Mutations in a minibinder against a Lishizhenia response regulator receiver domain

The target is a response regulator receiver domain-containing protein from Lishizhenia.

Target sequence: MQKVILIDDDHITHFIFENLLSDEGIDFKAYDSAQSFLNENKSVEDCILLMDVNMPVISGYQLWSILNENYDLSSTSVTIFTSDIRVKNEFSSLNSNVHFIEKHEVNLDTIKALQHGDR

Starting binder, 85 residues: MDEKNREEFKEFLLVLFRIYSSGVPAFVRFVRDPNGRLVIYVDFEGRTEKFEFEHPEDLFEIFLSKLQKNDPNFKIEVVELPEDQ

Predicted starting complex, target first:
Amino acid sequence: MQKVILIDDDHITHFIFENLLSDEGIDFKAYDSAQSFLNENKSVEDCILLMDVNMPVISGYQLWSILNENYDLSSTSVTIFTSDIRVKNEFSSLNSNVHFIEKHEVNLDTIKALQHGDR
Amino acid sequence: MDEKNREEFKEFLLVLFRIYSSGVPAFVRFVRDPNGRLVIYVDFEGRTEKFEFEHPEDLFEIFLSKLQKNDPNFKIEVVELPEDQ
Repeated sequence: MQKVILIDDDHITHFIFENLLSDEGIDFKAYDSAQSFLNENKSVEDCILLMDVNMPVISGYQLWSILNENYDLSSTSVTIFTSDIRVKNEFSSLNSNVHFIEKHEVNLDTIKALQHGDR
Repeated sequence: MDEKNREEFKEFLLVLFRIYSSGVPAFVRFVRDPNGRLVIYVDFEGRTEKFEFEHPEDLFEIFLSKLQKNDPNFKIEVVELPEDQ
């Protein structure tokens, strides 16, 4: 079962995901900034990255660029979480290999799919 | 926590996530009785959502603490019902 990594500066989002995933036996880690993630993770393997776009200092756009250019993502899926529909349109036009979820559309089925790599 | 309470809690958390992500204020009312029932009412955008729990262990206290710490978007009311007898 893949490790789930959340990158989002909102600590309520951390609390929600911790409680949604804790009883599923999923290895879960949350970071409150792109910088803290990058400092602790010089590589990623066999994981699911969930990242927000609207983060201070290093945005999700900038983080995606860093990951895409400097990391081996062959065993790692990337999903963008955002409340901004303009972000979805921009990512859809530029990045066919990145999944997108609007925060207001999240439900139990969406969460379950993340932890199981839904087919 | 039993399966029904856990599913109810996850649904409650998802509603809070949507409210918090929207930036629109919501009213949350916690109603606890001495028999161990907890009912949470969430008033958001003219609708009321209701979540019922039988014997929620530390769930209420943990969650109330988290909301109060981050409460620019939530107006919180706590009601403790008296014992029937």

All structures and effects on binding described here are computed, and none has been tested by experiment.

1. We begin with I19L in the binder's first helix, where the isoleucine has no steady contact with the target. The mutation makes for a better predicted binder and is carried forward. The leucine makes no steady contact either, but on helix 2, binder F63 gains target I16 while binder I62 loses target F15. The benefit may come indirectly, from how the two helices settle together.

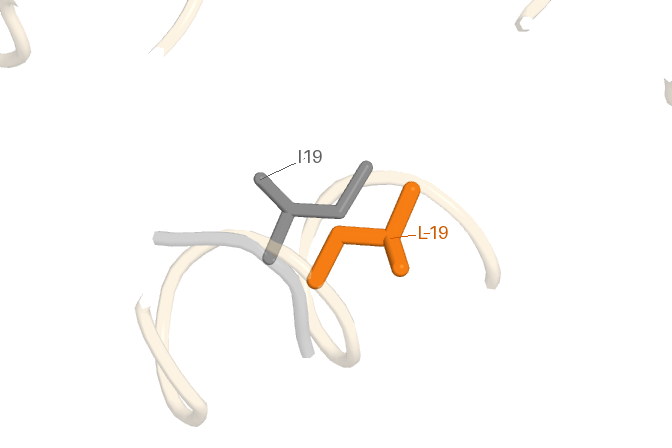
I19L, with the old side chain gray and the new one orange; target residues, blue in close-ups, are too distant to appear here. These views use one predicted model apiece and draw its polar contacts as dashes; only those that persist from model to model count as bonds in the text.

2. N70K replaces a helix 2 asparagine that rests against target I12. The predicted hold on the target is tighter, and we keep the mutation. Lysine lies against the same isoleucine, so the contacts do not explain the gain. Its longer aliphatic stem may cover I12 better, and its charge may suit nearby target D10, though no salt bridge is seen.

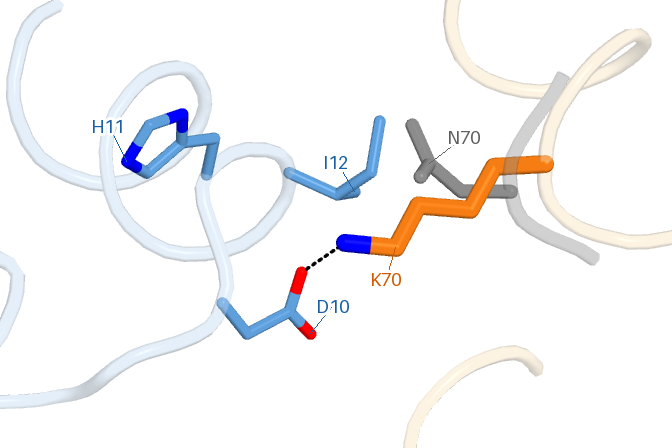
N70K beside target D10, H11 and I12.

3. S22L changes a helix 1 serine that grazes target H104, and I62E changes a helix 2 residue now without a steady partner. Their computed effect on binding is roughly nil, so the best design so far stands. L22 settles against target H104, while E62 finds no lasting contact. Either the added packing is worth little or the two mutations offset each other.

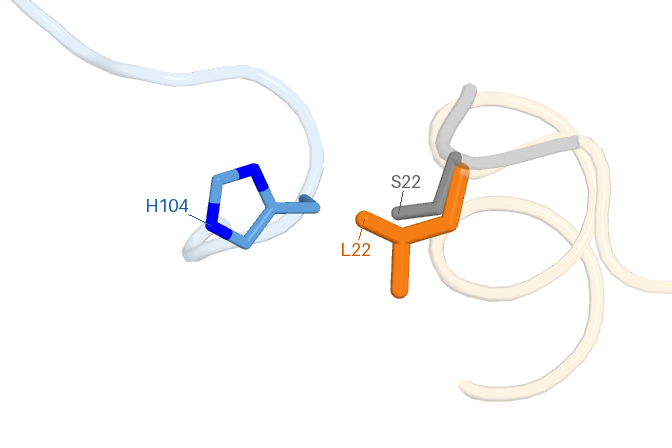
S22L beside target H104.

4. This variant combines F17Y, E61D and K66L. Binder F17, on helix 1, sits in a largely hydrophobic pocket formed by target T13, I16, F17, F81, K103 and V106. On helix 2, E61 has no steady contact and K66 only brushes target I12. The variant comes out about neutral for predicted affinity and is set aside. Y17 hydrogen-bonds to target T13 but loses target F17, L66 meets target F15, and D61 remains unengaged. Binder K10 gains a hydrogen bond to the backbone of target L20, while binder L13 and L14 lose target L20 and L108, respectively. Gains and losses may cancel.

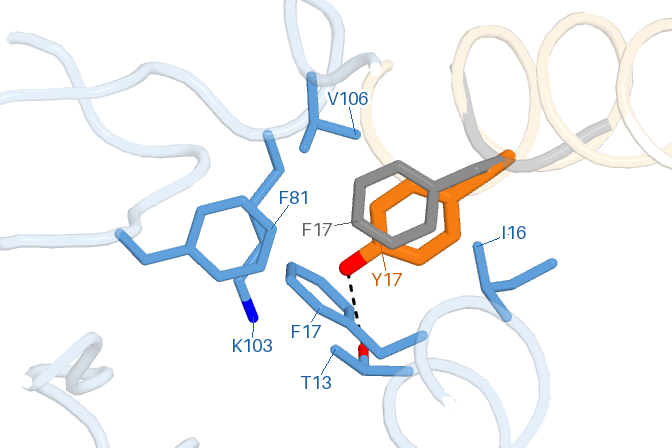
F17Y among target T13, I16, F17, F81, K103 and V106.

5. Consider S21V, K66L and D71A. S21, on helix 1, lies against target K103, K66 skims target I12, and the loop residue D71 has no steady partner. Together they are predicted to improve binding, and all three are kept. V21 reaches target H104 as well as K103, L66 covers target I12 and F15, and A71 just reaches target I12. Broader nonpolar contact from both helices is a plausible reason, but no single mutation can take the credit.

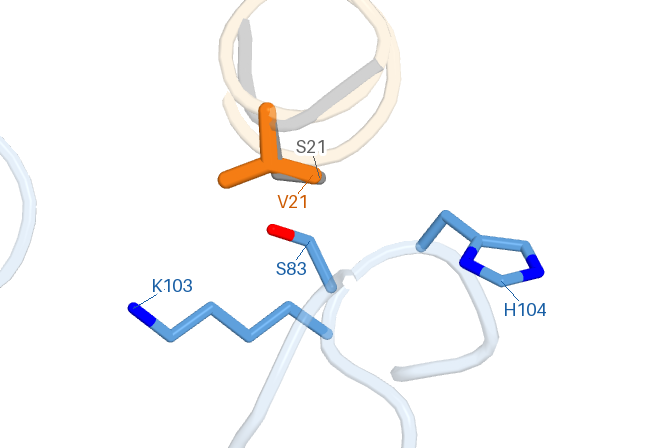
S21V beside target S83, K103 and H104.

6. R47K is a conservative swap on strand 3, where the arginine makes no steady target contact. It yields a worse predicted binder and is dropped. The lysine also stays out of the interface, yet binder L13 loses its contact with target L20. The effect appears indirect, and the contacts do not show how it arises.

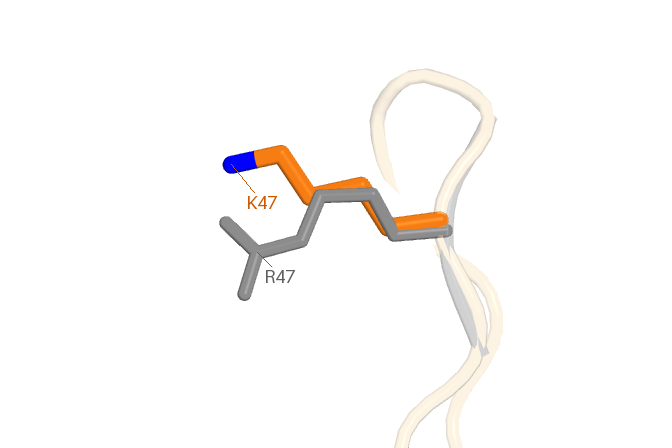
R47K, with no target residue near enough to draw.

7. Next come R6Y, S22Y and K70L. On helix 1, R6 and S22 lightly touch target D23 and H104, respectively, while K70 rests on target I12. The modelled grip is looser than in the best design so far, so none is kept. Y6 lies against target D23, and Y22 contacts target S83 and hydrogen-bonds to H104. However, L70 hardly reaches target I12, binder K10 loses its salt bridge to target D23, and binder L13 and L14 lose target L20 and V106. The new aromatic contacts may come at the expense of those along the middle of the helix.

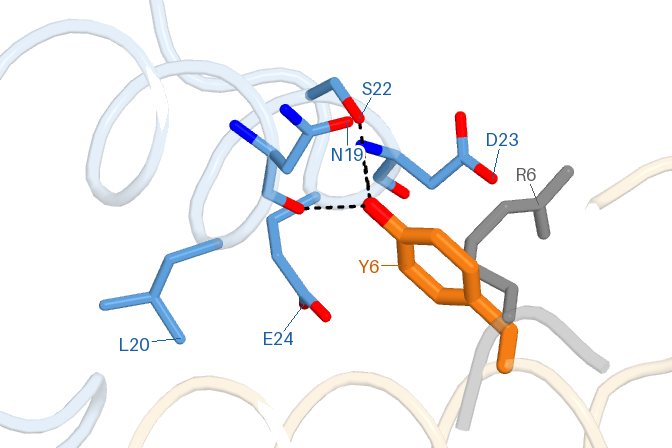
R6Y near target N19, L20, S22, D23 and E24.

8. L14F and Y20L both alter helix 1. L14 nestles among target L20, V106, N107 and L108, while Y20 lies against target D10 and I12 and hydrogen-bonds to the aspartate. The predicted effect is strongly unfavorable, and the pair is discarded. The binder can no longer be placed reliably, so there are no new contacts to read. Phenylalanine may crowd its site, and leucine cannot supply the tyrosine's hydrogen bond; either could be responsible.

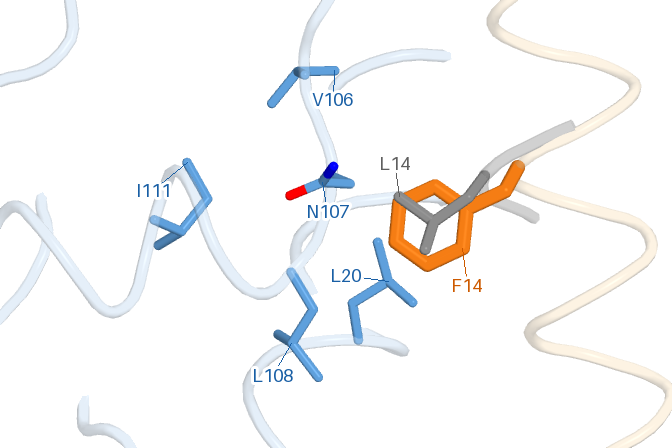
L14F with target L20, V106, N107, L108 and I111.

9. V21W enlarges the valine that touches target K103 and H104, and F63I shrinks the helix 2 residue spanning target F15 and I16. Predicted affinity falls sharply, and we keep neither. W21 hydrogen-bonds to target T13 and retains K103 but gives up H104. I63 reaches only target F15, and binder L14 loses target V106. The indole may displace helix 1 while the isoleucine leaves hydrophobic surface uncovered.

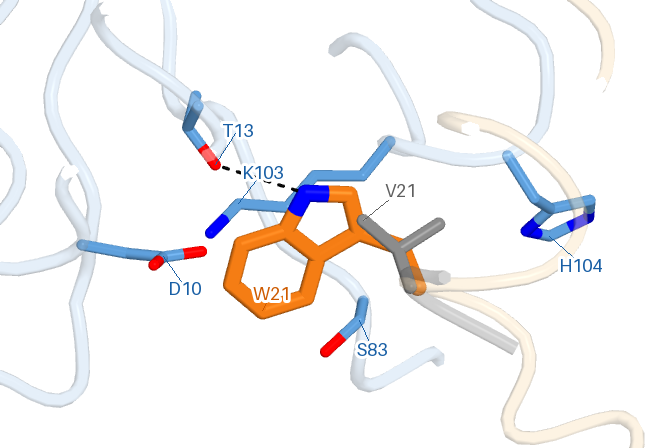
V21W among target D10, T13, S83, K103 and H104.

10. Now take F17L, Y20E and K70W. Binder F17 fills the pocket around target I16 and V106, Y20 bonds to target D10, and both Y20 and K70 touch target I12. The combination is expected to worsen binding greatly and is rejected. No dependable bound arrangement emerges. Leucine may underfill the pocket, glutamate may repel target D10, and tryptophan may be too bulky, but these effects cannot be separated.

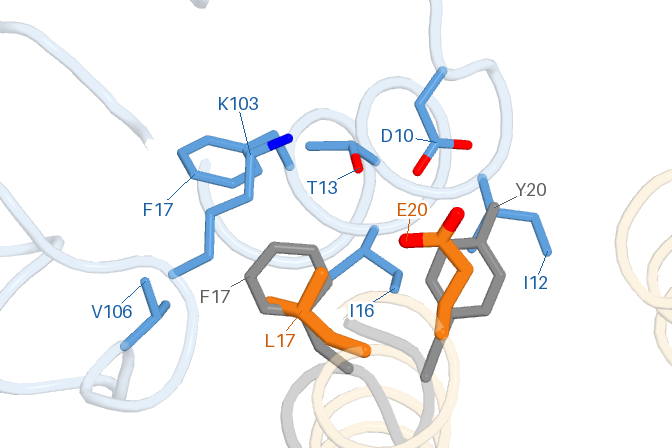
F17L and Y20E with target D10, I12, T13, I16, F17, K103 and V106.

11. F17Y returns with V21T and P72E. Binder F17 occupies its pocket, V21 contacts target K103 and H104, and the loop residue P72 has no steady contact. These make for a far worse predicted binder and are not retained. This time Y17 has no hydrogen bond to target T13 and loses target F81. T21 keeps only target K103, E72 gains no partner, and binder L13 loses target L20. Threonine is shaped much like valine, so its polarity is one suspect.

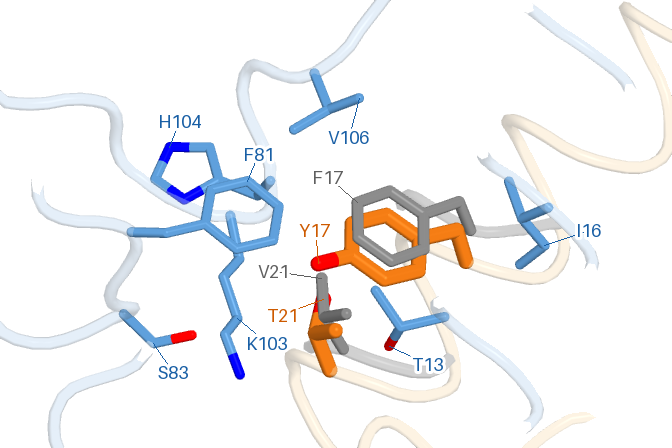
F17Y and V21T with target T13, I16, F81, S83, K103, H104 and V106.

12. K10I removes a helix 1 lysine that lies along target L20 and forms a salt bridge with target D23, while V21K replaces the valine against target K103 and H104. The predicted hold is much looser, and the best design so far is unchanged. The binder's placement is too uncertain to assign contacts. Losing the salt bridge and putting a positive charge beside target K103 could each do harm.

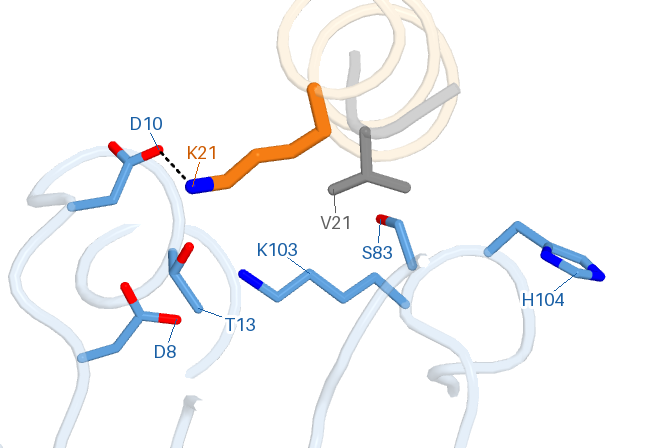
V21K with target D8, D10, T13, S83, K103 and H104.

13. F17R alone replaces the ring enclosed by target T13, I16, F17, F81, K103 and V106. Its computed effect on binding is severely unfavorable, and it is dropped. The model gives no trustworthy complex, and here one mutation accounts for it. Burying a charged group in a mostly nonpolar pocket, next to target K103, is probably too costly.

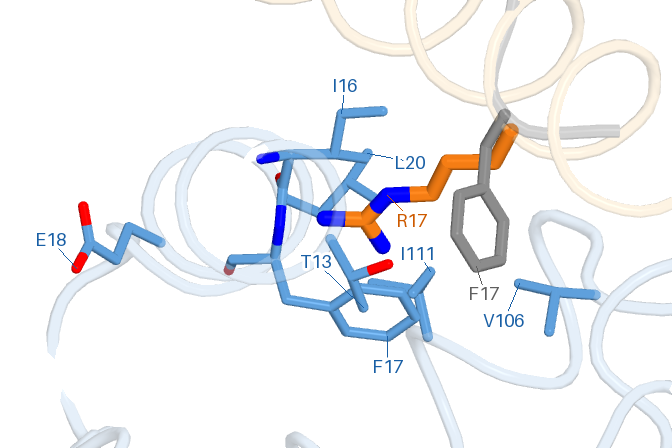
F17R, laid onto the earlier design's pose, with target T13, I16, F17, E18, L20, V106 and I111.

14. Here F17Y, at the same pocket, is paired with L16I, at a neighboring binder position with no steady target contact. The pair enhances predicted affinity, and both are carried forward. Y17 hydrogen-bonds to target T13 and keeps every pocket contact except target F17, while binder I16 stays off the interface. Binder K10 bonds to the backbone of target L20, binder L13 trades target L20 for F15, and binder L14 loses target V106 and L108. Tyrosine has now appeared in neutral, much poorer and improved variants, so its value may depend on neighbors that help seat the ring.

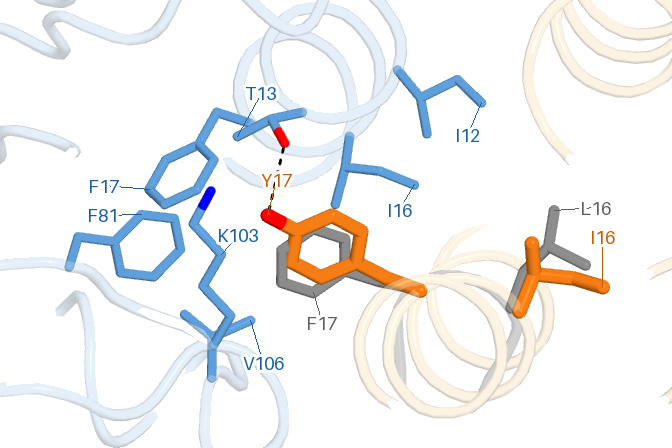
F17Y and L16I with target I12, T13, I16, F17, F81, K103 and V106.

15. Consider E49L, on strand 3 and without a steady target contact, together with L67V, at a helix 2 leucine that grazes target I12. They are predicted to weaken binding and are left behind. L49 engages nothing on the target and V67 still grazes I12, but binder F63 loses target I16. Perhaps the original residues help support helix 2.

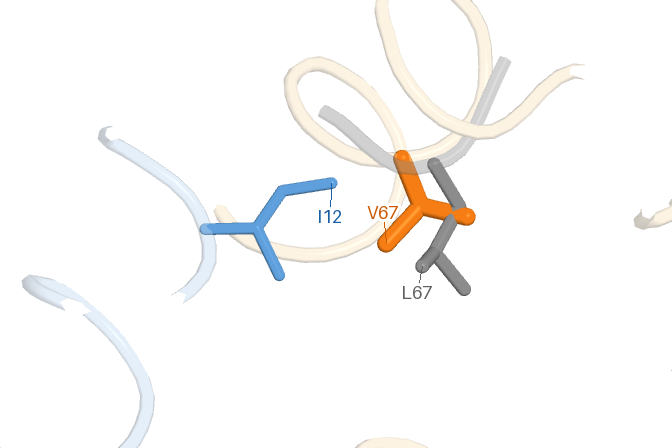
L67V beside target I12.

16. S22L is now tried alone, again at the serine that brushes target H104. It gives an essentially unchanged binder by prediction, so serine stays. Leucine once more makes fuller contact with H104, which suggests that extra packing from this position adds little.

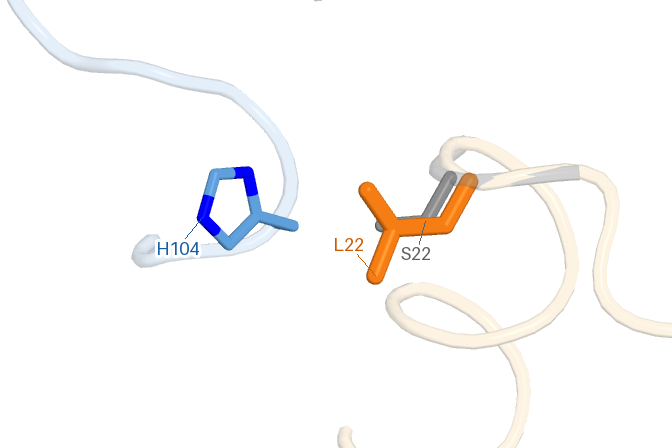
S22L next to target H104.

17. P72E is also tried alone, at the loop proline with no steady target partner. It leaves the modelled hold about as it was and is not adopted. The glutamate makes no lasting contact either. With P72E tolerated here and F17Y present in an improved design, V21T becomes the likeliest cause of the loss in variant 11, although the backgrounds differ.

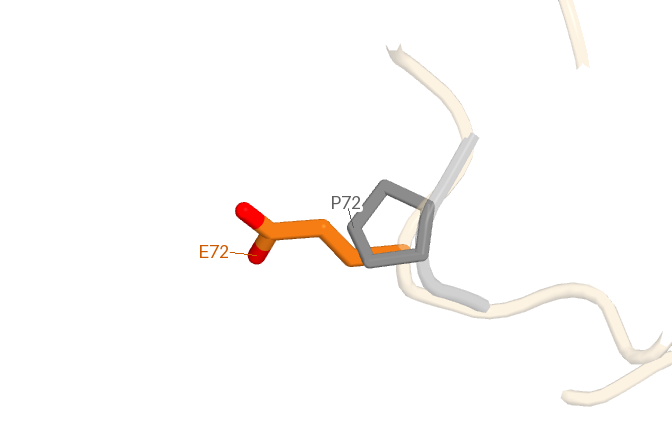
P72E, with no target residue close enough to show.

The best design overall is variant 14, which carries L16I, F17Y, I19L, S21V, K66L, N70K and D71A. It is predicted to bind far better than the starting design, and its interface is modelled with confidence.

Final sequence: MDEKNREEFKEFLLVIYRLYVSGVPAFVRFVRDPNGRLVIYVDFEGRTEKFEFEHPEDLFEIFLSLLQKKAPNFKIEVVELPEDQ

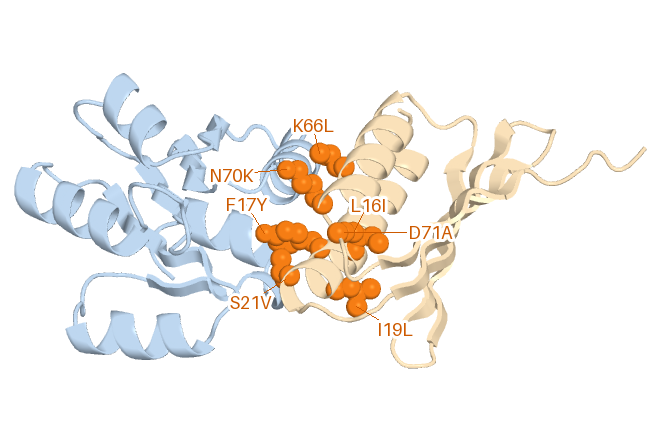
The final complex, with the target pale blue, the binder pale orange and the side chains that differ from the start as orange spheres.

The predictions favor a binder whose first helix carries most of the interface. Position 17 suits an aromatic ring, either phenylalanine or a tyrosine that can reach target T13, and position 21 appears to prefer a small nonpolar side chain against target K103 and H104. The best design also retains Y20 bonded to target D10, K10 paired with target D23 and E24, and leucines at 13 and 14. On helix 2, hydrophobic L59, I62, F63 and L66 gather around target F15, and lysine is favored over asparagine at 70, beside target I12.

The models argue most clearly against arginine at binder position 17. On evidence from combined mutations, they also disfavor replacing V21 with a bulky, polar or charged residue, giving up Y20 or K10, and shrinking F63. Added packing at position 22 brings no predicted gain. Conservative swaps off the interface still need checking, since I19L helps predicted binding and R47K hurts it.